# Reading substitutions in a minibinder against a Brevibacillus response regulator

The starting design was an 89-residue minibinder, modelled with a helix and a strand lying against a response regulator from Brevibacillus, or possibly one domain of it. All structures, and all judgments of stronger, weaker or unchanged binding, were computed rather than measured.

Target sequence: MNVIIVDDEPLALRRMARMLARVGGLNIQGQYREPRMALDKIVQAPPQAVFLDIQMPERNGIELAERILQEHPDTAIIFVTAYDEYAIKAFELNALDYLLKPIQYDRL

Starting design: MRELSSEEIQEALIAIALEILARGRPARIEMEPPPGLPPLVAPSGRVFLIKLPKDATYKLEKVGENVYRITVRDKDGRVYTYIMRIRYQ

The two are predicted to dock like this:
Amino acid sequence: MNVIIVDDEPLALRRMARMLARVGGLNIQGQYREPRMALDKIVQAPPQAVFLDIQMPERNGIELAERILQEHPDTAIIFVTAYDEYAIKAFELNALDYLLKPIQYDRL
Amino acid sequence: MRELSSEEIQEALIAIALEILARGRPARIEMEPPPGLPPLVAPSGRVFLIKLPKDATYKLEKVGENVYRITVRDKDGRVYTYIMRIRYQ
């Protein structure tokens, strides 16, 4: 499975790459620190999955996900985030609900 | 004893998400969180959100075919249980 990792922190990229190597069966096509550079490569050679870290206070990962889905709706997007508090900001949830809108519309 | 750190449960949930994608069939994750808590995995077709607090510990148990129980112990010692079901179409 061809995958791409996007995170603006170099240590986070290395951590994710190591984690994915332990999972196995993956080919990491590239690791990118800048969303714009990642998008250019994704459009040129779409991976099967993109791993994104959502960073506070930024929305760059969500905007990148929207653009990827517009260009290549078959590419999977996996957001992985860890934070120091269990609480989740309401606006972050609303932004993700926007991306997940087809499922949210349908269900009980 | 068999508790997982946030990084360890992340790895496990990523492995599950990748298994779902590798099947090449549409899948639906149904998760019933405790009242007032968001799901730990928010799937929508091809989008997976794995959101985990750093100061918690976890148990992940396969309790049936495509059914997992996730137990979370937060920093205050409170315990929450999630049931995650994967349905392929």

The binder's second strand and its flanking residues, from R46 to K54, formed backbone hydrogen bonds with target I77, F79, T81 and Y83. Alongside, its first helix set Q10, I14, L18 and L21 against a nonpolar target surface comprising M19, L26, F51, A76 and V80. Salt bridges joined binder E11, R46 and K54 to target R22, D74 and D84, respectively.

Each variant was made from, and compared with, the best design so far, called the incumbent. Residues belong to the binder unless identified as the target's.

## 1. A17S

Carrying A17S, the binder was predicted to attach about as firmly as before. Alanine and serine both only grazed target I78 from the first helix, so the added hydroxyl apparently had little to gain or disturb. The starting design remained the incumbent.

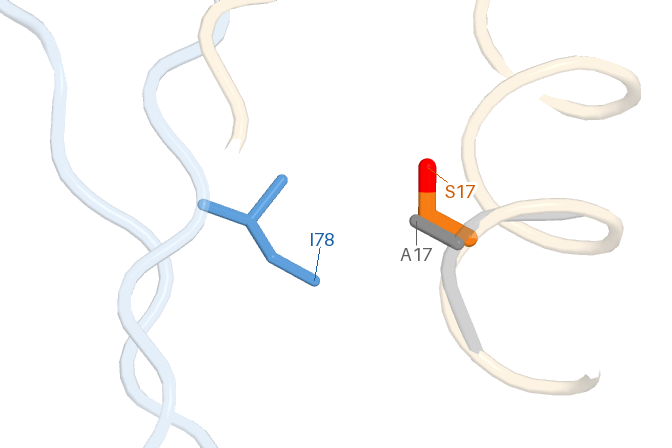
A17S beside target I78, with the old side chain gray, the new one orange and the target blue. Dashes in these pictures mark polar contacts in a single prediction; the text goes by what most predictions agree on, which may be fewer bonds.

## 2. L18N

Here is what L18N did in the prediction: it lowered affinity. Leucine had rested against target L26 and F51, whereas asparagine met target M1 and L26 but lost F51. A shorter, polar side chain probably suited this nonpolar patch poorly, since burying an amide costs hydrogen bonds to water. Leucine stayed.

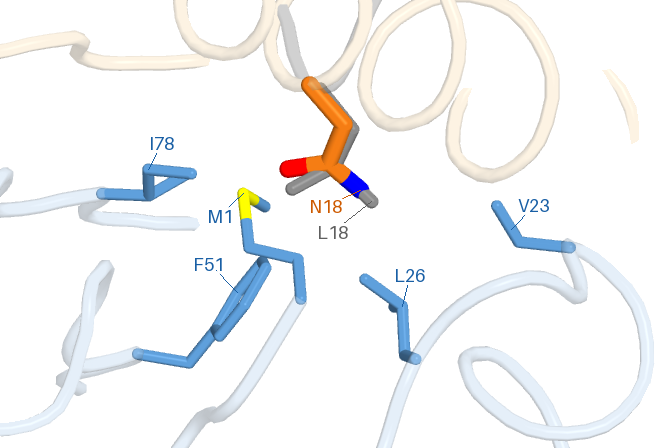
L18N among target M1, V23, L26, F51 and I78.

## 3. E11D/Y82E

The expected effect of E11D/Y82E was neither stronger nor weaker binding. The shorter D11 still touched target M19 but lost the salt bridge to target R22, while E82, on the fifth strand, gave up tyrosine's hydrogen bond to target Y86. A new salt bridge from E7 to target R15 may have compensated. Neither substitution was kept.

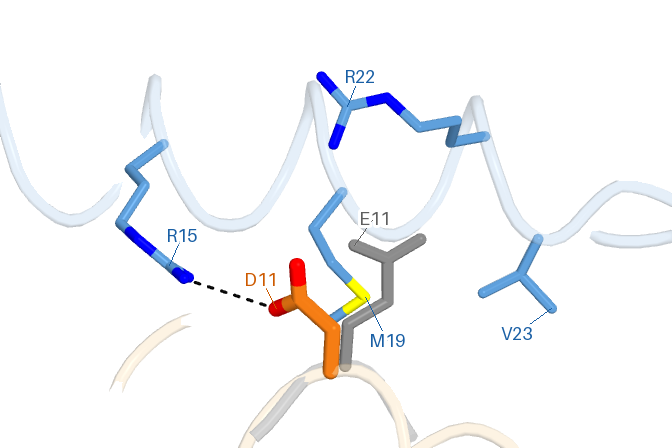
E11D near target R15, M19, R22 and V23.

## 4. S6L

Against the incumbent, S6L won on predicted affinity. Serine had made no steady contact from this position in the first helix, but leucine reached target A82. Extending the helix's nonpolar footprint plausibly outweighed the loss of packing between K54 and target D84. This variant became the incumbent.

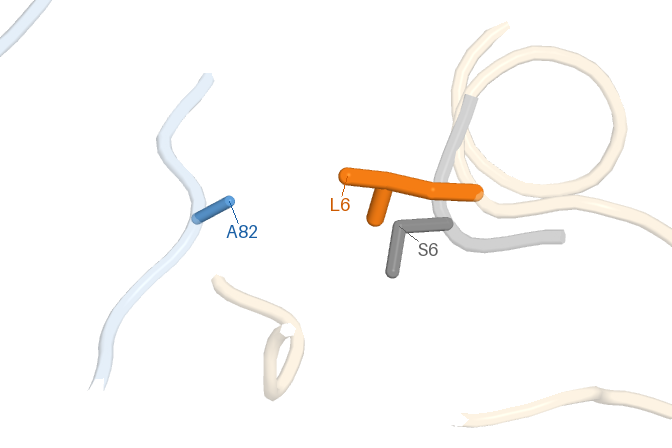
S6L next to target A82.

## 5. L49R/K54R

With L49R/K54R, the binder was expected to hold the target with similar firmness. On the pairing strand, R49 lay against target F79 and L96, as arginine's hydrocarbon stem allows. In the following loop, R54 exchanged packing on target Y83 for a salt bridge to target D84. The pose also shifted, obscuring the individual effects, and the pair was set aside.

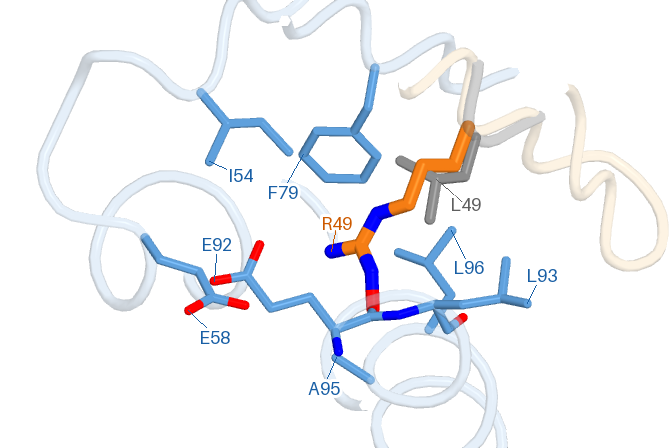
L49R with nearby target residues, including E58, F79, E92 and L96.

## 6. L21V

As modelled, L21V left affinity essentially unchanged. The smaller valine preserved this helix position's contact with target A76 and added target M1, while L18 gained target I78. Elsewhere, R46 and V47 lost packing on target D74 and L69, perhaps balancing those gains. The incumbent stood.

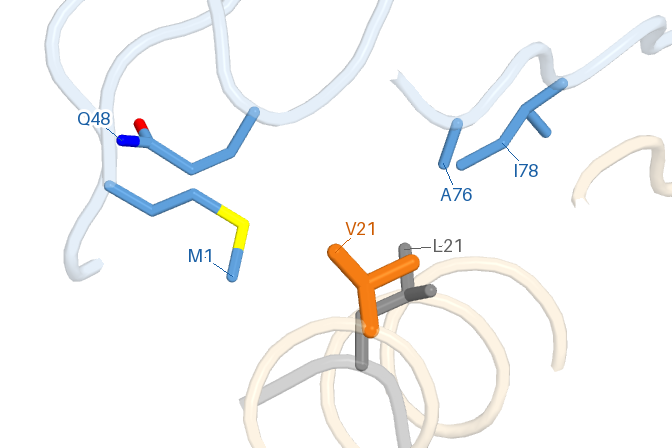
L21V near target M1, Q48, A76 and I78.

## 7. Q10L

The computed effect of Q10L was weaker binding. Leucine touched target M19 and V80 just as glutamine had, but its helix neighbours suffered: L6 lost target A82, and I14 lost target V80. The branched side chain may have changed how the helix settled, despite suiting the nonpolar surroundings. Glutamine was retained.

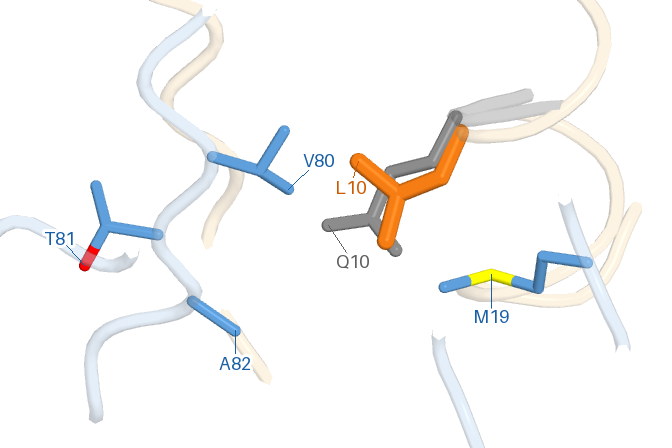
Q10L beside target M19, V80, T81 and A82.

## 8. I14L

Compared with the incumbent, I14L lost heavily on predicted affinity. Both side chains reached from the helix to target F51 and V80, but leucine contacted target M19 in place of L20. Binder D74 also came near the like-charged target E85. These changes hardly explained so large a drop, though they suggested that side-chain shape mattered here, since the two isomers differ only in branching. Isoleucine stayed.

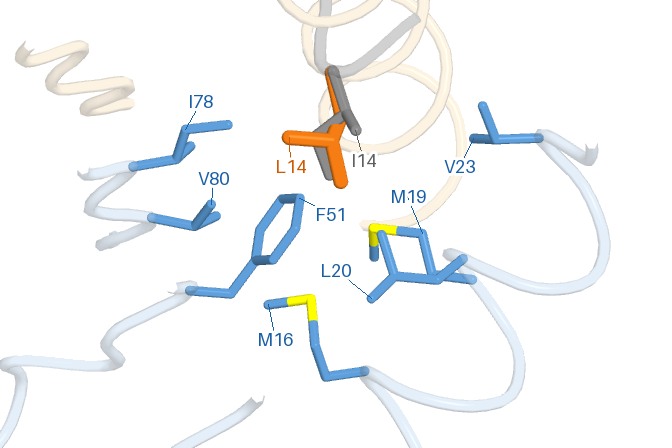
I14L among target residues including M19, L20, F51 and V80.

## 9. F48Y/L49F

Carrying F48Y/L49F, the binder was predicted to attach less firmly. Y48 preserved the strand's backbone bonds and its contact with target I78, and F49 reached target I54 and L96 as well as F79. However, the pose shifted and V47 lost target L69. Extra bulk may have displaced the strand, but neither substitution could be blamed alone. Both were dropped.

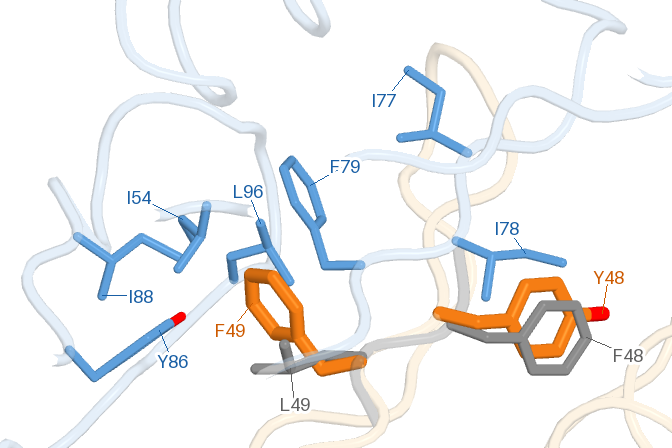
F48Y/L49F with target residues including I54, I78, F79 and L96.

## 10. S44F

Here is what S44F did to modelled affinity: it left it about the same. The loop serine had only brushed target L100, and phenylalanine made fuller contact, while R46 lost its packing on target A76. Covering more of the target's leucine apparently brought no net benefit, and serine remained.

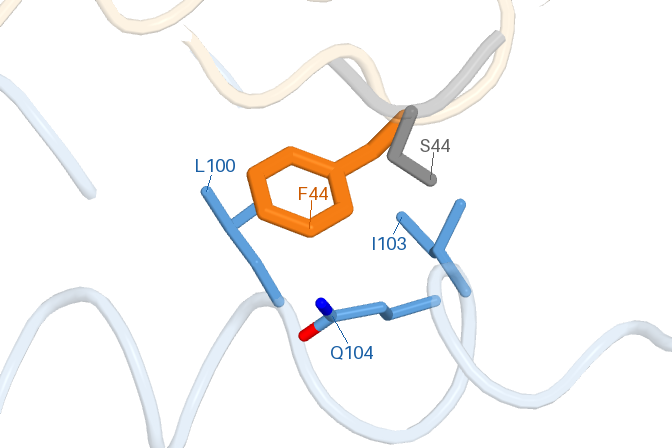
S44F near target L100, I103 and Q104.

## 11. K51V

The predicted effect of K51V was stronger binding. In the incumbent, this strand lysine had touched target Y83 and formed a salt bridge with target E92. Valine gave up the bridge and sat against target T81 and Y83. In the preceding loop, P43 gained target L100 and R46 hydrogen-bonded to the backbone of target P73. Lysine's flexibility and partly buried charge may have cost more than its salt bridge returned. K51V joined S6L in the incumbent.

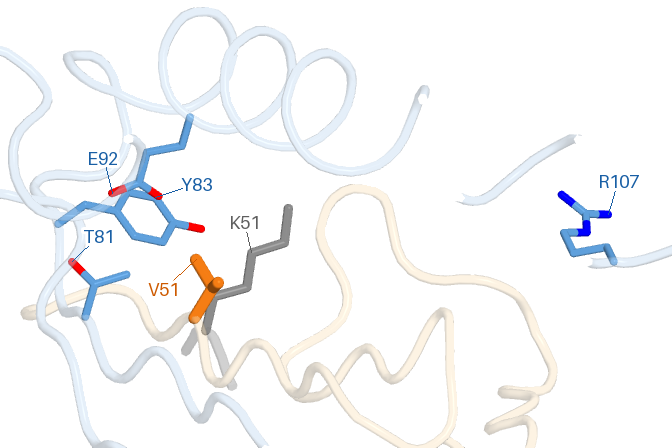
K51V with target T81, Y83, E92 and R107.

## 12. R46L

Against the new incumbent, R46L tied on computed affinity. Leucine lost arginine's hydrogen bond to target P73 and leaned on target D74 and A76 instead. Backbone pairing with target I77 survived, suggesting that this loop position depended little on its side chain. Arginine was kept.

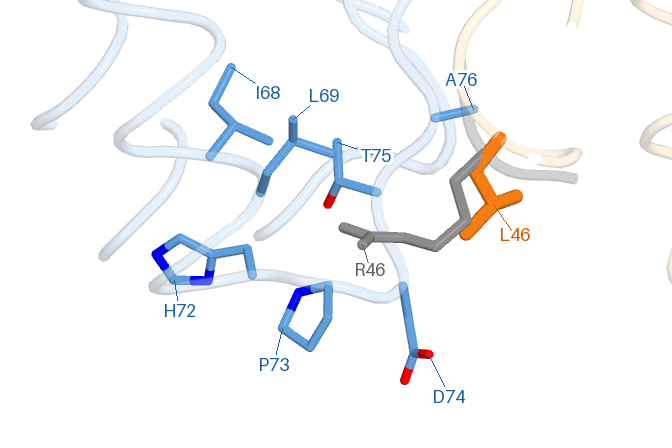
R46L alongside target residues including P73, D74, T75 and A76.

## 13. L21V/V51Q

With L21V/V51Q, the binder was expected to grip the target more firmly. V21 added target M1 to its contact with target A76, and nearby L18 gained target F51 and I78. On the strand, Q51 only skimmed target T81, Y83 and L93, while V47 gained target I77 but lost target L69.

L21V alone had tied in an earlier background, and V51Q was not tested alone, so the gain belonged to the pair and the contacts did not clearly explain it. Both were carried forward with S6L.

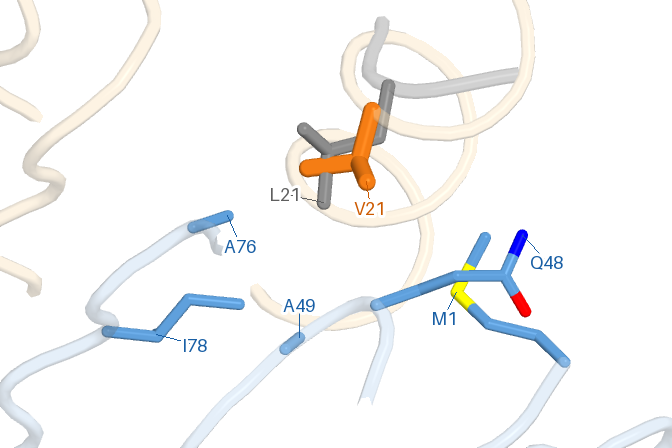
L21V among target M1, Q48, A49, A76 and I78.

## 14. S44I

In the model, S44I lowered affinity. Isoleucine engaged target L96, D97 and L100, whereas serine had lightly touched target K101 and P102. Meanwhile, P43 lost target L100 and L37 lost target Y83. Because the larger phenylalanine had been tolerated earlier, branching close to the loop's backbone seemed a likelier problem than size. The variant was discarded.

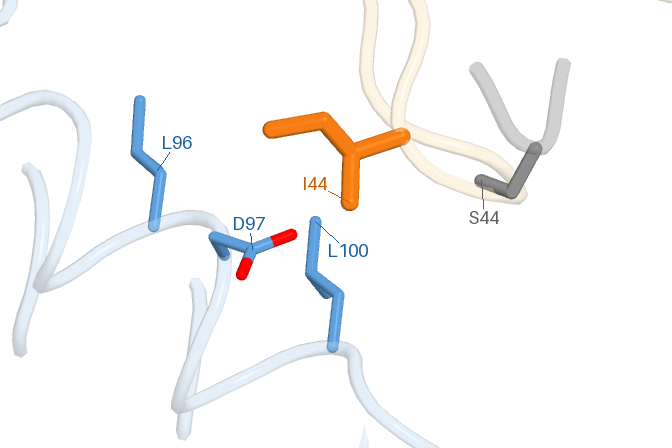
S44I near target L96, D97 and L100, with the old binder superimposed on the new pose.

## 15. P43F/R46V

The expected result of P43F/R46V was binding of much the same strength. F43 lost proline's contact with target L100, but S44 took it up. V46 maintained backbone pairing with target I77 and rested on target D74, T75 and A76. The loop appeared able to redistribute its contacts, and the incumbent was unchanged.

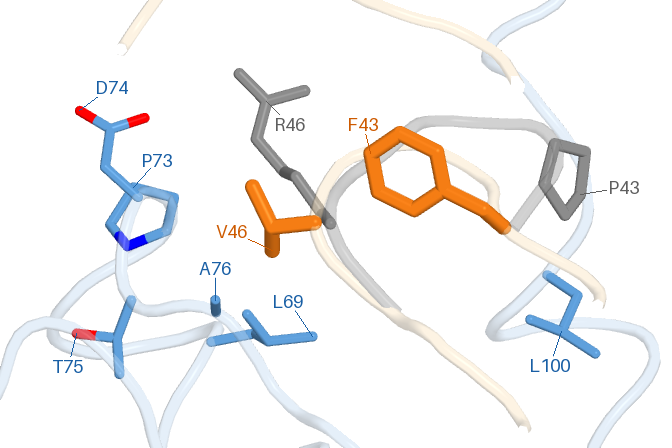
P43F/R46V with target residues including D74, T75, A76 and L100.

## 16. E11Q

Set against the incumbent, E11Q drew level on predicted affinity. Glutamine still lay against target M19 and R22, but lost the salt bridge and the contact with target V23, which A15 picked up. Together with variant 3, this suggested that the bridge to target R22 was dispensable. Glutamate stayed.

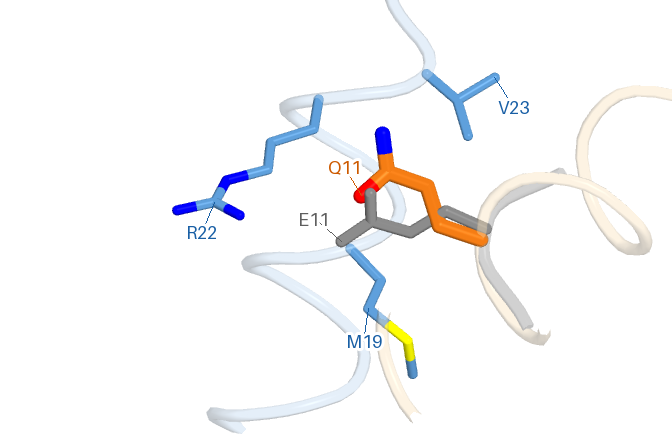
E11Q beside target M19, R22 and V23.

## 17. K54R

Carrying K54R, the binder was computed to attach with about equal firmness. Arginine kept the backbone pairing with target Y83 and added a hydrogen bond to the backbone of target A82, but no longer packed against target Y83 or D84. The exchange apparently evened out, and it was not adopted.

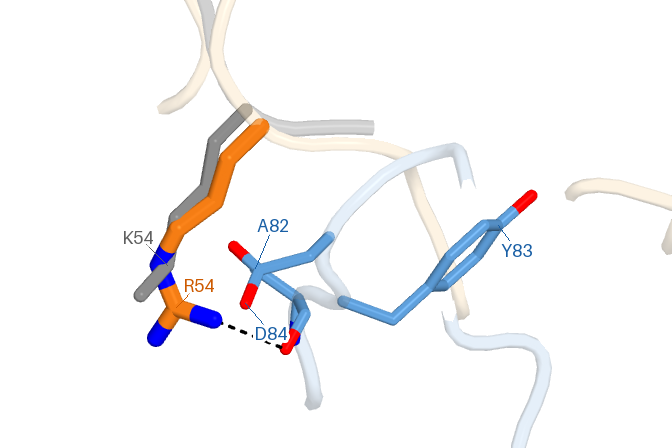
K54R next to target A82, Y83 and D84.

## 18. I14V/L52T

Here is what I14V/L52T did to predicted affinity: it reduced it. The smaller V14 kept target F51 but traded target V80 for M19, while T52 preserved the strand's backbone bonds. E7 also lost its salt bridge to target R18. The earlier sensitivity of position 14 made valine a suspect, although a cost from T52 could not be excluded. Neither was retained.

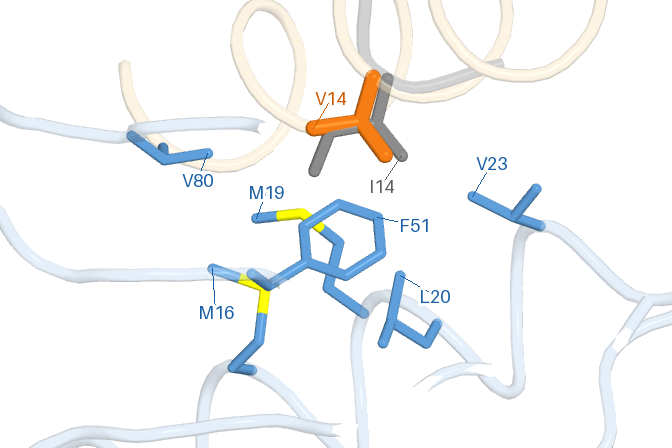
I14V among target residues including M19, L20, F51 and V80.

## 19. A15T

The modelled effect of A15T was neither tighter nor looser binding. Like alanine, threonine made only glancing contact with target V23, suggesting that this helix position lay at the margin of the interface. The incumbent stood.

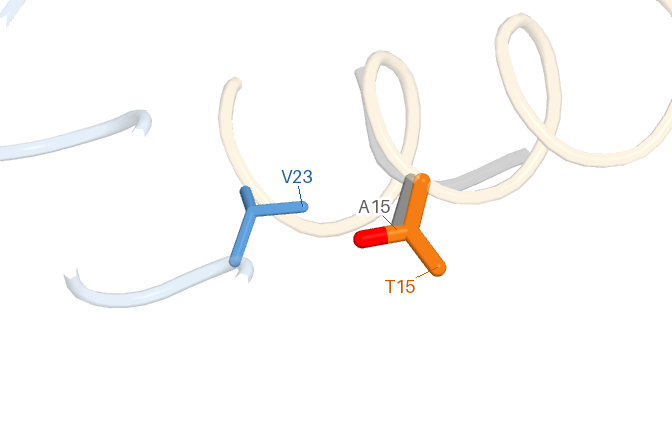
A15T beside target V23.

## The final design and what the target favors

The best design was variant 13, which differed from the start by S6L/L21V/K51Q. It ranked far above the start in predicted binding, and its interface was modelled with confidence.

Final design: MRELSLEEIQEALIAIALEIVARGRPARIEMEPPPGLPPLVAPSGRVFLIQLPKDATYKLEKVGENVYRITVRDKDGRVYTYIMRIRYQ

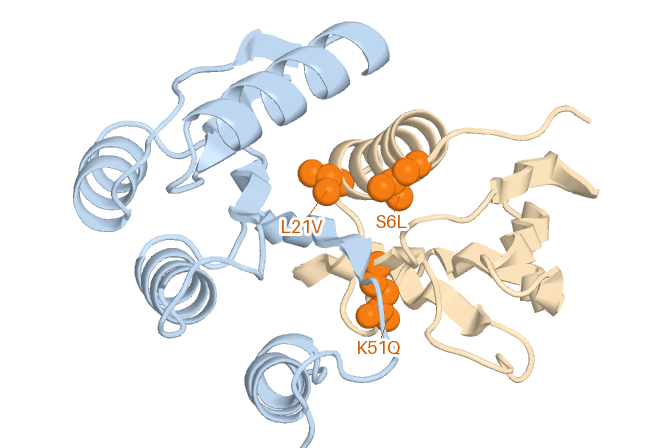
The final complex, with the target pale blue, the binder pale orange and the S6L/L21V/K51Q side chains as orange spheres.

The predictions favored a binder whose backbone, at positions 46, 48, 50, 52 and 54, paired with the target strand from I77 to Y83. Nonpolar V47, F48, L49 and I50 supported that pairing, though enlarging 48 and 49 together was unfavorable. At 51, the preferred designs carried a neutral residue in place of lysine: valine, or glutamine together with V21.

On the helix, the predictions favored leucine at 6 to reach target A82, glutamine over leucine at 10, isoleucine at 14 against target F51 and V80, and nonpolar leucine at 18. Either leucine or valine served at 21. The charge at 11 and the side chain at 46 were more negotiable, and 54 accepted lysine or arginine.

The changes to avoid, by these predictions, were reshaping I14 above all, making 18 polar, and putting isoleucine into the loop at 44. An added contact or salt bridge was not enough by itself: each side chain had to be judged along with what its neighbours gained or lost.